Side-chain changes in an antibody Fv modelled against a Criibacterium bergeronii transcriptional repressor

An aspartate on a helix of the target, a transcriptional repressor from Criibacterium bergeronii, stood out in this site, ringed by heavy-chain residues of the starting antibody. All structures and effects on binding described here were computed by a prediction model, and none was measured in the laboratory.

The target sequence, possibly one domain of the protein, was: MDKSEVIGLIKKDKKRLTKAKLLIIDYFEDNTDFVDVNTVCEFIGSFADVTTIYRNLEYLEQIGYLELYMRDDKRWYRKKEDYEAHEHYITCKICGKKELLHFCPFTNLENKDIKDFDVKEHIFELIGICNSCRNNKNEK

The starting Fv was: VH: EVQLQQSGPELVKPGASVKMSCKASGYTSDKGFINWVKQSHGKSLEWIGRIYPSLGFVFYNQKFKGKATLTVDKSSRTAHMELRSLTSADSALYFCVRTSPYRPIVLAYWGQGTTVTVSS VL: DILLTQSPAILSVSPGERVSFSCRASQSVGSSLHWYQQRTNGSPRLVIKYANTLDSGIPSRFSGSGSGTDFTLSINSVESEDIADYYCQQSGSTPFTFGGGTKLEIK

Predicted structure:
């Protein structure tokens, strides 16, 4: 679902197209990583309170624009994507630098015997230390 | 790294307006805020406001509403601040400051500043 | 607006000494308090973000602590390159506000 489609759905549902909704949609349109609610609040805080931000995120998830993942007692959101379109990244835990991984483990999962589930999505990320941060930390 | 290049010093008369620019060298996201900060007499720092370049949404410090206007030219990827009805109190060093999308409230990337001198 | 009060206005110390900068907020900002270094004729440079997290490339002699209303920046062994003005800045509420600064001098 792209930005134009989600805006159309909001209007069809007779919801207001507030600055908060536009900022959330624009933020997630180009950002495919999961983002916790605190980061969204930091991004939007000038334009909406926390309660409004939670409501908008829940609404956008309900209509299929965002997907929700519960991890570490936190709500994490990202733009909902087709399996065939999504990409996986490695992230530096020190500076936050991201690099694209050129593989997806989902193909390997299809070779496994998962009988009791219809697999709808997978979450795969790598976390490490980039060479710049490793070299700065290395005193030798 | 991200380098911000601001326009040069301005010497202006009271009552005039001035428009200064801020442009990033290299790659930057238009999903990070561009903030503007005033520094008076080399020490007092004041946040003027911020603009979200992708949508052009602006939030002003109430103190600077009517004084400052923040804009972005998307085609040139250049942010601007216009100060109007200048007085000697507007003589200061003005910084543009960018944030990343992942740290939107951390003022991480500062330009070199633009000096505005309002002479009587 | 949240007022940030920095004290003292000037810190004068010998090289190698430990120094601490104080910042007090008029109301709670949680951990949304950041510290900047500004050398003469320079732009502010981020040192500490979110009260206690060292920014990339900042020497480990710098540290930050506090939450809510009382915050401290510390340098555990001052070097001559640390001569600068130091500012706290809150982003827990808009408008963002800065402290009045503390000047670090080496005697």
């Amino acid at each position: 679902m792209d930005k134009s489609e989600v805006i159309g759905l909001i209007k069809k549902d007779k919801k207001r197209l507030t600055k908060a909704k536009l900022l959330i949609i624009d933020y997630f349109e180009d950002n495919t990583d999961f983002v916790d609610v605190n980061t969204v609040c930091e991004f939007i805080g000038s334009f909406a309170d926390v309660t409004t931000i939670y409501r908008n995120l829940e609404y956008l998830e309900q209509i299929g624009y965002l997907e929700l993942y519960m991890r570490d007692d936190k709500r994490w959101y990202r733009k909902k994507e087709d399996y065939e379109a999504h990409e996986h990244y490695i992230t530096c835990k020190i500076c936050g630098k991201k690099e694209l991984l050129h593989f997806c483990p989902f193909t390997n999962l299809e070779n496994k015997d998962i009988k009791d589930f219809d697999v709808k999505e997978h979450i795969f990320e790598l976390i490490g230390i980039c060479n710049s941060c490793r070299n700065n930390k290395n005193e030798k | 790294e991200v380098q911000l290049q601001q326009s040069g010093p301005e010497l202006v008369k009271p009552g005039a307006s001035v428009k200064m620019s801020c442009k990033a060298s290299g790659y930057t996201s238009d999903k990070g805020f561009i903030n503007w900060v005033k520094q008076s007499h080399g020490k007092s720092l004041e946040w003027i406001g911020r603009i979200y370049p992708s949508l052009g949404f602006v939030f002003y410090n109430q103190k600077f509403k009517g004084k400052a206007t923040l804009t972005v030219d998307k085609s040139s990827r250049t942010a601007h601040m216009e100060l109007r009805s200048l007085t000697s109190a507007d003589s200061a060093l003005y910084f543009c400051v960018r944030t990343s999308p992942y740290r939107p409230i951390v003022l991480a990337y500062w330009g070199q500043g633009t000096t505005v001198t309002v002479s009587s | 607006d949240i007022l940030l009060t920095q004290s003292p206005a000037i810190l004068s110390v010998s090289p190698g000494e430990r120094v601490s900068f104080s910042c007090r907020a008029s109301q709670s900002v949680g951990s949304s308090l950041h510290w900047y270094q500004q050398r003469t004729n320079g732009s502010p440079r981020l040192v500490i973000k979110y009260a206690n997290t060292l920014d990339s490339g900042i020497p480990s002699r710098f540290s930050g602590s506090g939450s809510g209303t009382d915050f401290t920046l510390s340098i555990n062994s001052v070097e001559s390159e640390d001569i600068a003005d130091y500012y706290c800045q809150q982003s827990g509420s808009t408008p963002f506000t800065f402290g009045g600064g503390t000047k670090l001098e080496i005697k």

Numbering runs sequentially along each chain. Antibody residues are marked heavy or light, and unmarked residues belong to the target. The aspartate, Asp26, lay beside a largely nonpolar patch formed by Leu22, Leu23, Phe43 and Phe47. Each trial made one change to the template, meaning the best design up to that point.

Trial 1 changed heavy Lys31 to Arg in CDR-H1. The lysine formed salt bridges with Asp26 and Asp30 and a hydrogen bond to the Asp26 backbone. The variant ranked worse. It could not be placed reliably on the target, so its contacts were unknown. Arginine keeps the charge, but its broad guanidinium group may have fitted less well than a compact amine.

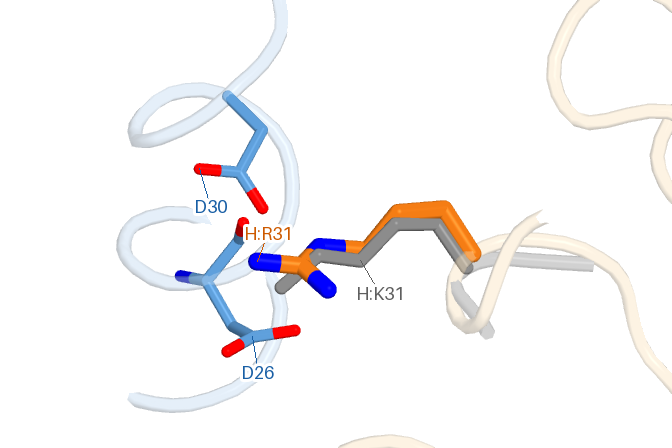
Heavy Lys31 to Arg near Asp26 and Asp30, with the variant laid onto the earlier pose, the old side chain gray, the new one orange and target residues blue. Throughout, dashed lines are the polar contacts of just the one model drawn; the text counts only contacts that most of the models share.

In trial 2, heavy Tyr102, which rested against Asn31 from CDR-H3, became Leu. The ranking was essentially unchanged. The leucine only grazed the target, while heavy Pro104 gained contact with Thr39 and heavy Phe57 lost contact with Leu22. The aromatic ring apparently contributed little.

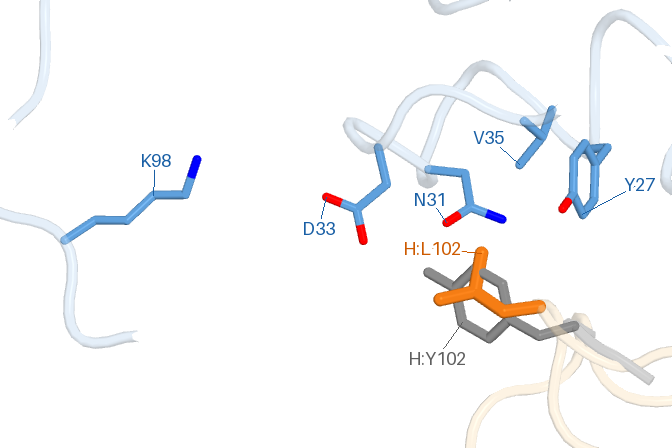
Heavy Tyr102 to Leu, with Tyr27, Asn31, Asp33, Val35 and Lys98.

Trial 3 changed heavy Pro104 to Leu, replacing a CDR-H3 ring that lay against Glu42 and Phe43. This design was predicted to bind more weakly. No dependable binding arrangement emerged, leaving no contacts to explain the loss.

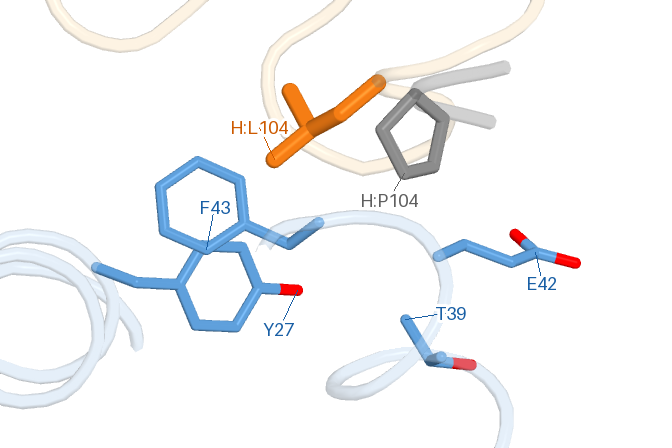
Heavy Pro104 to Leu, with Tyr27, Thr39, Glu42 and Phe43.

Heavy Val58 to Phe followed in trial 4, at a CDR-H2 position that only brushed Phe47. It ranked worse, and its placement on the target was uncertain. The larger side chain might have disturbed the loop, but there were no contacts to confirm this.

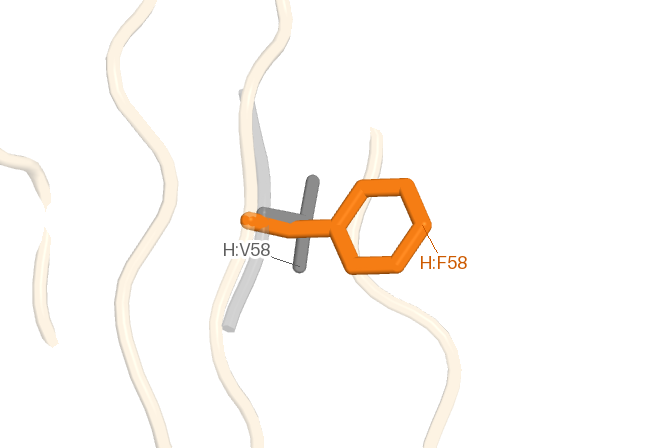
Heavy Val58 to Phe, with no target residue close enough to be drawn.

Trial 5 changed heavy Phe59 to Tyr, adding a hydroxyl to a CDR-H2 ring that leaned on Ser46. Predicted binding stayed about level. The tyrosine kept that contact and made no hydrogen bond to the target, so the hydroxyl seemed to offer nothing. Heavy Lys31 lost its salt bridge to Asp26, and heavy Tyr102 its contact with Asn31, without evident cost.

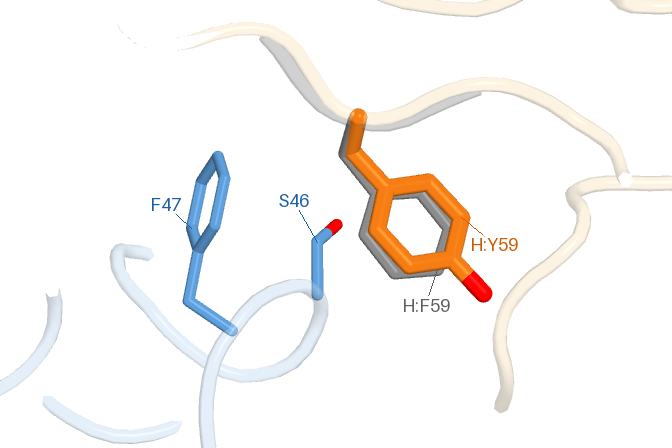
Heavy Phe59 to Tyr near Ser46 and Phe47, with the old binder laid onto the new pose.

Trial 6 returned to the proline against Glu42 and Phe43, changing heavy Pro104 to Tyr. The result ranked alongside the template. The tyrosine lay against Tyr27 and Phe43, heavy Phe33 reached Phe47, and light Thr94 reached Ser46. Neither added bulk nor loss of proline alone could therefore explain the leucine result. Aromatic contacts may have compensated here in a way that leucine could not.

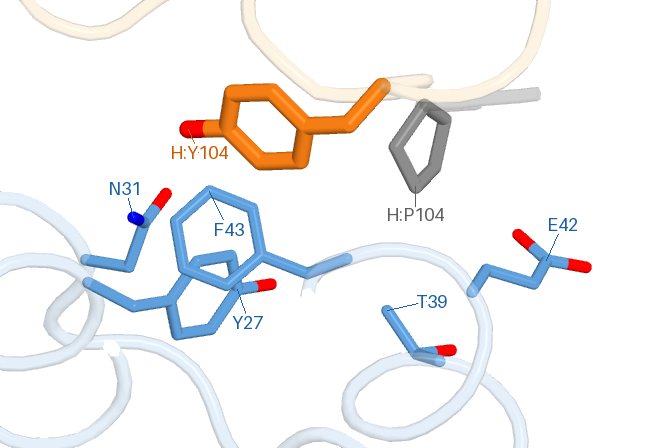
Heavy Pro104 to Tyr, with Tyr27, Asn31, Thr39, Glu42 and Phe43.

In trial 7, heavy Pro101, a CDR-H3 residue in marginal contact with Tyr27, was changed to Lys. The variant was predicted to bind more tightly and became the template. The lysine lay along Tyr27 and made a backbone hydrogen bond with it, while heavy Tyr102 lost its contact with Asn31. A long, flexible side chain ending in a positive charge probably suited this acidic edge of the site.

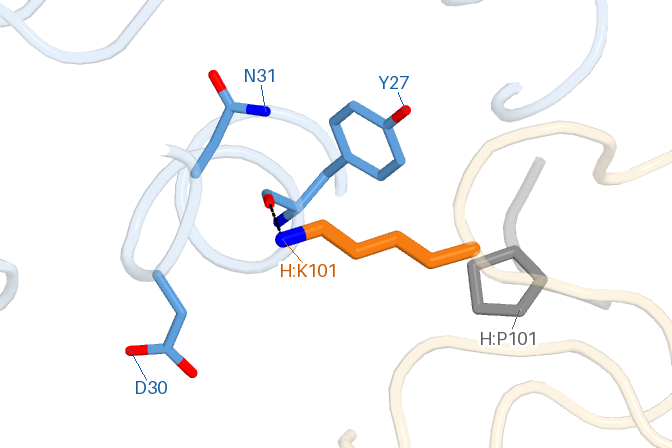
Heavy Pro101 to Lys, with Tyr27, Asp30 and Asn31.

Trial 8 changed heavy Arg50 to His in CDR-H2, where the arginine had skimmed the stretch from Glu42 to Gly45. This ranked better and was carried forward with heavy Lys101. The histidine hydrogen-bonded to Ser46, and contacts appeared between heavy Phe33 and Phe47 and between light Thr94 and Ser46. Those side contacts had also arisen in trial 6 without benefit, so the likelier cause was the exchange of a long, loosely engaged charge for a compact hydrogen-bonding ring.

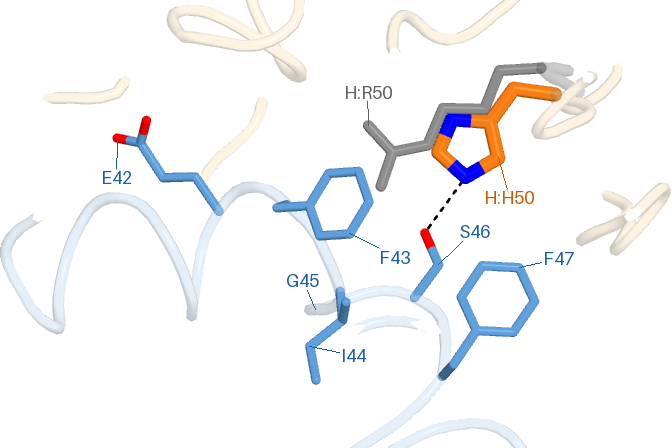
Heavy Arg50 to His, with target residues Glu42 through Phe47.

Heavy Leu55 to Arg was the change in trial 9. From CDR-H2, the leucine nestled against Leu22, Leu23 and Asp26. Predicted binding weakened. The arginine kept contact with Leu22 and formed a salt bridge with Asp26, but it lost Leu23 and came close to the positive Lys3. Heavy Lys31 settled against Asp30, and both it and heavy Ser54 lost their hydrogen bonds to Asp26. Repulsion and the disturbed network probably outweighed the new ion pair.

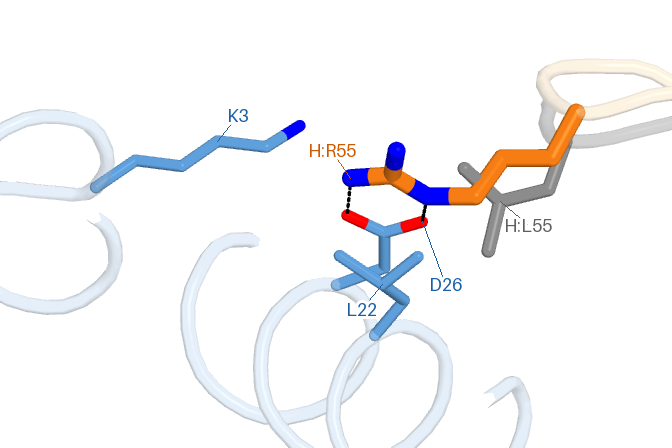
Heavy Leu55 to Arg near Lys3, Leu22 and Asp26, with the old binder laid onto the new pose.

Trial 10 changed heavy Phe33 to Tyr in CDR-H1, where the ring sat against Phe43 and Phe47. The design ranked better, and the template took up this change as well. The tyrosine kept both aromatic contacts and added a hydrogen bond to the Phe43 backbone. Unlike the hydroxyl tried at heavy position 59, this one appeared to have a partner within reach, which probably explained the gain.

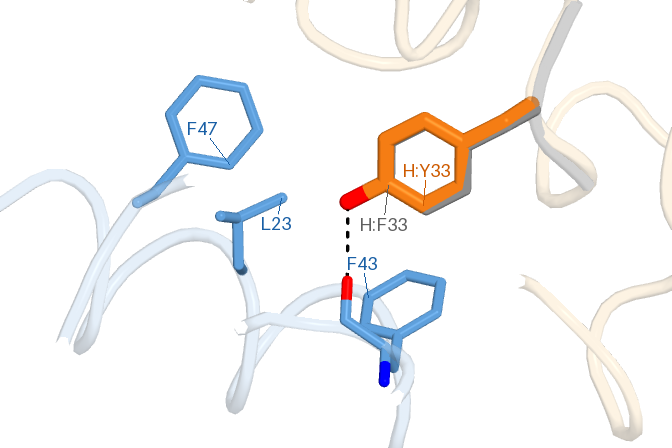
Heavy Phe33 to Tyr, with Leu23, Phe43 and Phe47.

In trial 11, heavy Lys101 became Trp. In the current template, the lysine lay along Tyr27, hydrogen-bonded to its backbone and also formed a salt bridge with Asp30. The variant was predicted to bind more weakly. Tryptophan touched Tyr27 and Asn31 but made neither polar interaction, suggesting that contact surface could not replace the lysine's amine.

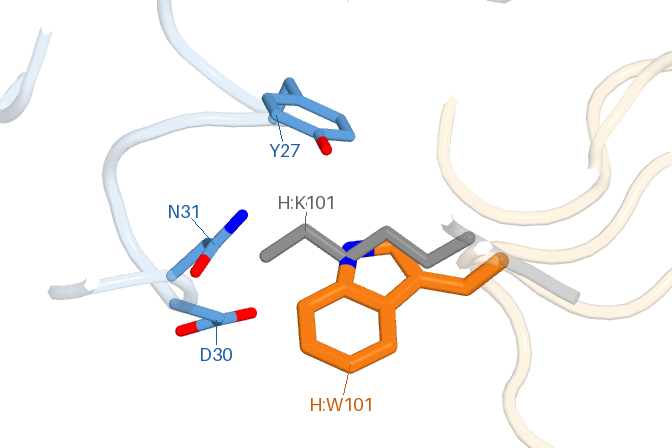
Heavy Lys101 to Trp, with Tyr27, Asp30 and Asn31.

Trial 12 repeated heavy Tyr102 to Leu, now that the tyrosine only brushed Tyr27, Asn31, Val35 and Thr39. Again the ranking hardly moved. The leucine made no persistent contact with the target, consistent with a position on the fringe of the interface.

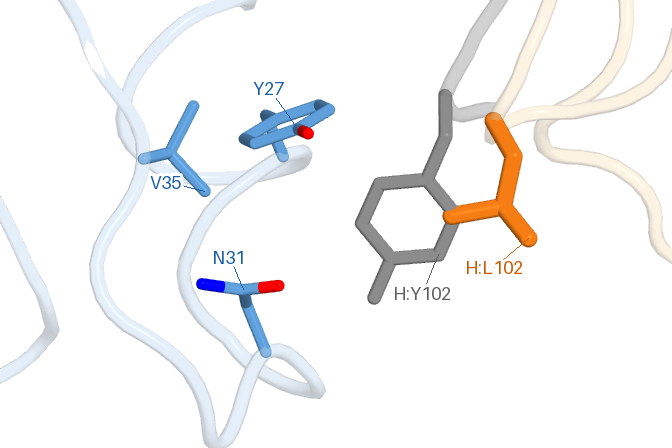
Heavy Tyr102 to Leu, with Tyr27, Asn31 and Val35.

Trial 13 changed heavy Phe57 to Glu, replacing a CDR-H2 ring that lay among Lys19, Leu22, Leu23 and Phe47. It ranked far worse. The glutamate formed a salt bridge with Lys19 and still touched Phe47, but it lost both leucines. Heavy Lys101 also lost its hydrogen bond to Tyr27 and its salt bridge to Asp30. A carboxylate was probably a poor cover for this nonpolar patch, even with an opposite charge nearby.

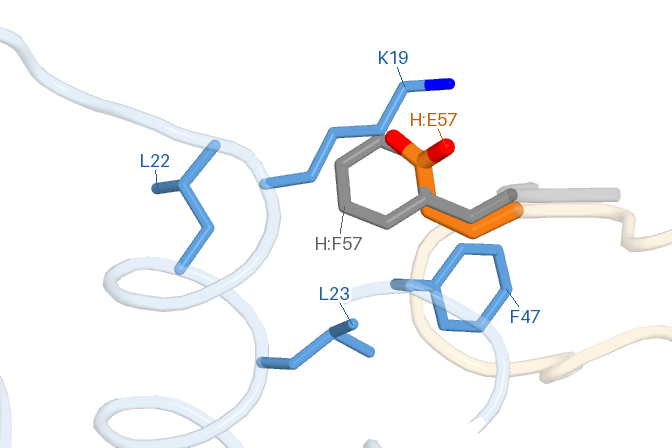
Heavy Phe57 to Glu, with Lys19, Leu22, Leu23 and Phe47.

Heavy Ile105 to Val, in trial 14, shortened a CDR-H3 side chain that rested on Glu42. Predicted binding was much the same, and the template was kept. Valine preserved the contact, so the extra carbon of isoleucine seemed dispensable.

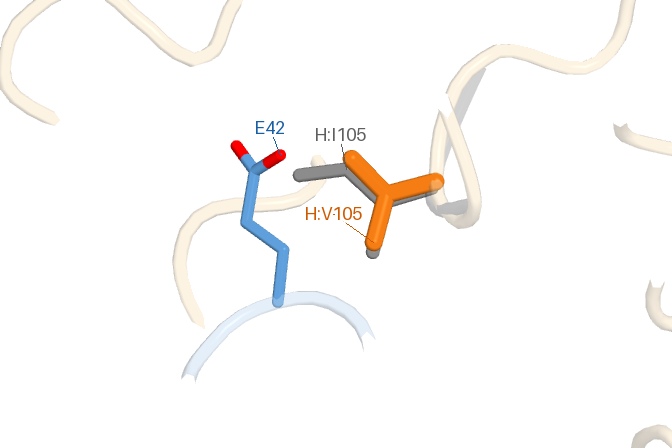
Heavy Ile105 to Val, with Glu42.

Trial 15 changed heavy Lys101 to Val, replacing the side chain that engaged Tyr27 and Asp30. The variant ranked worse. Valine had no lasting contact with the target. Since proline, tryptophan and valine all ranked below lysine, the position appeared to need both reach and a charged, hydrogen-bonding tip.

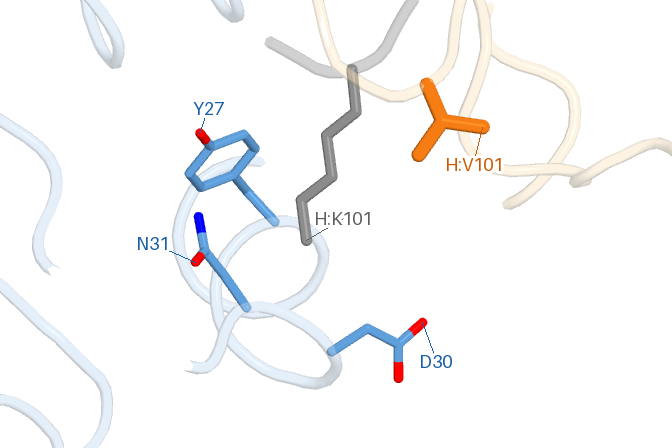
Heavy Lys101 to Val, with Tyr27, Asp30 and Asn31.

The best design overall came from trial 10 and combined heavy Pro101 to Lys, heavy Arg50 to His and heavy Phe33 to Tyr. It ranked far better than the start, and its interface was predicted with confidence.

Its sequence was: VH: EVQLQQSGPELVKPGASVKMSCKASGYTSDKGYINWVKQSHGKSLEWIGHIYPSLGFVFYNQKFKGKATLTVDKSSRTAHMELRSLTSADSALYFCVRTSKYRPIVLAYWGQGTTVTVSS VL: DILLTQSPAILSVSPGERVSFSCRASQSVGSSLHWYQQRTNGSPRLVIKYANTLDSGIPSRFSGSGSGTDFTLSINSVESEDIADYYCQQSGSTPFTFGGGTKLEIK

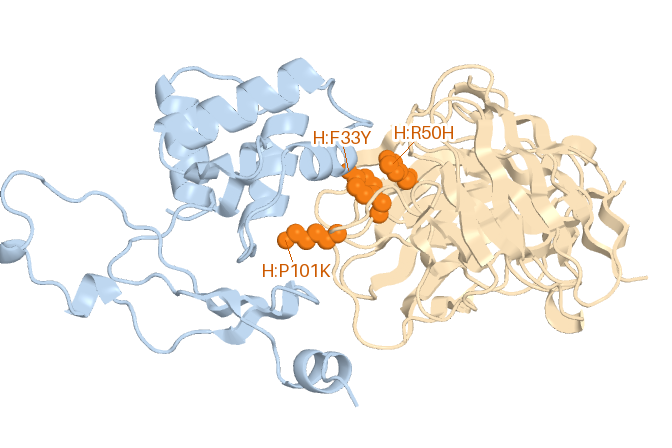
The whole final complex, with the target pale blue, the binder pale orange and the side chains that differ from the start as orange spheres.

Taken together, the predictions favored nonpolar cover for Leu22, Leu23, Phe43 and Phe47, supplied by heavy Leu55, Phe57, Tyr52 and Tyr33, with well-placed polar groups around it. Along the acidic edge, they favored lysine at heavy positions 31 and 101, reaching Asp30 and the backbones of Asp26 and Tyr27. On the other side, they favored heavy Tyr33 and His50 as hydrogen-bond partners for the Phe43 backbone and Ser46. Hydrogen bonds from heavy Tyr52 and Ser54 to Asp26, and from light Tyr50 to Glu42, also belonged to the modelled interface, although those residues were never varied.

Heavy positions 59, 102 and 105 tolerated the changes tried, and heavy position 104 accepted tyrosine but not leucine. The predictions disfavored arginine at heavy position 31, phenylalanine at heavy position 58 and the nonpolar residues tried at heavy position 101. They also argued against placing a charge on the nonpolar patch from heavy position 55 or 57, even when it gained a salt bridge.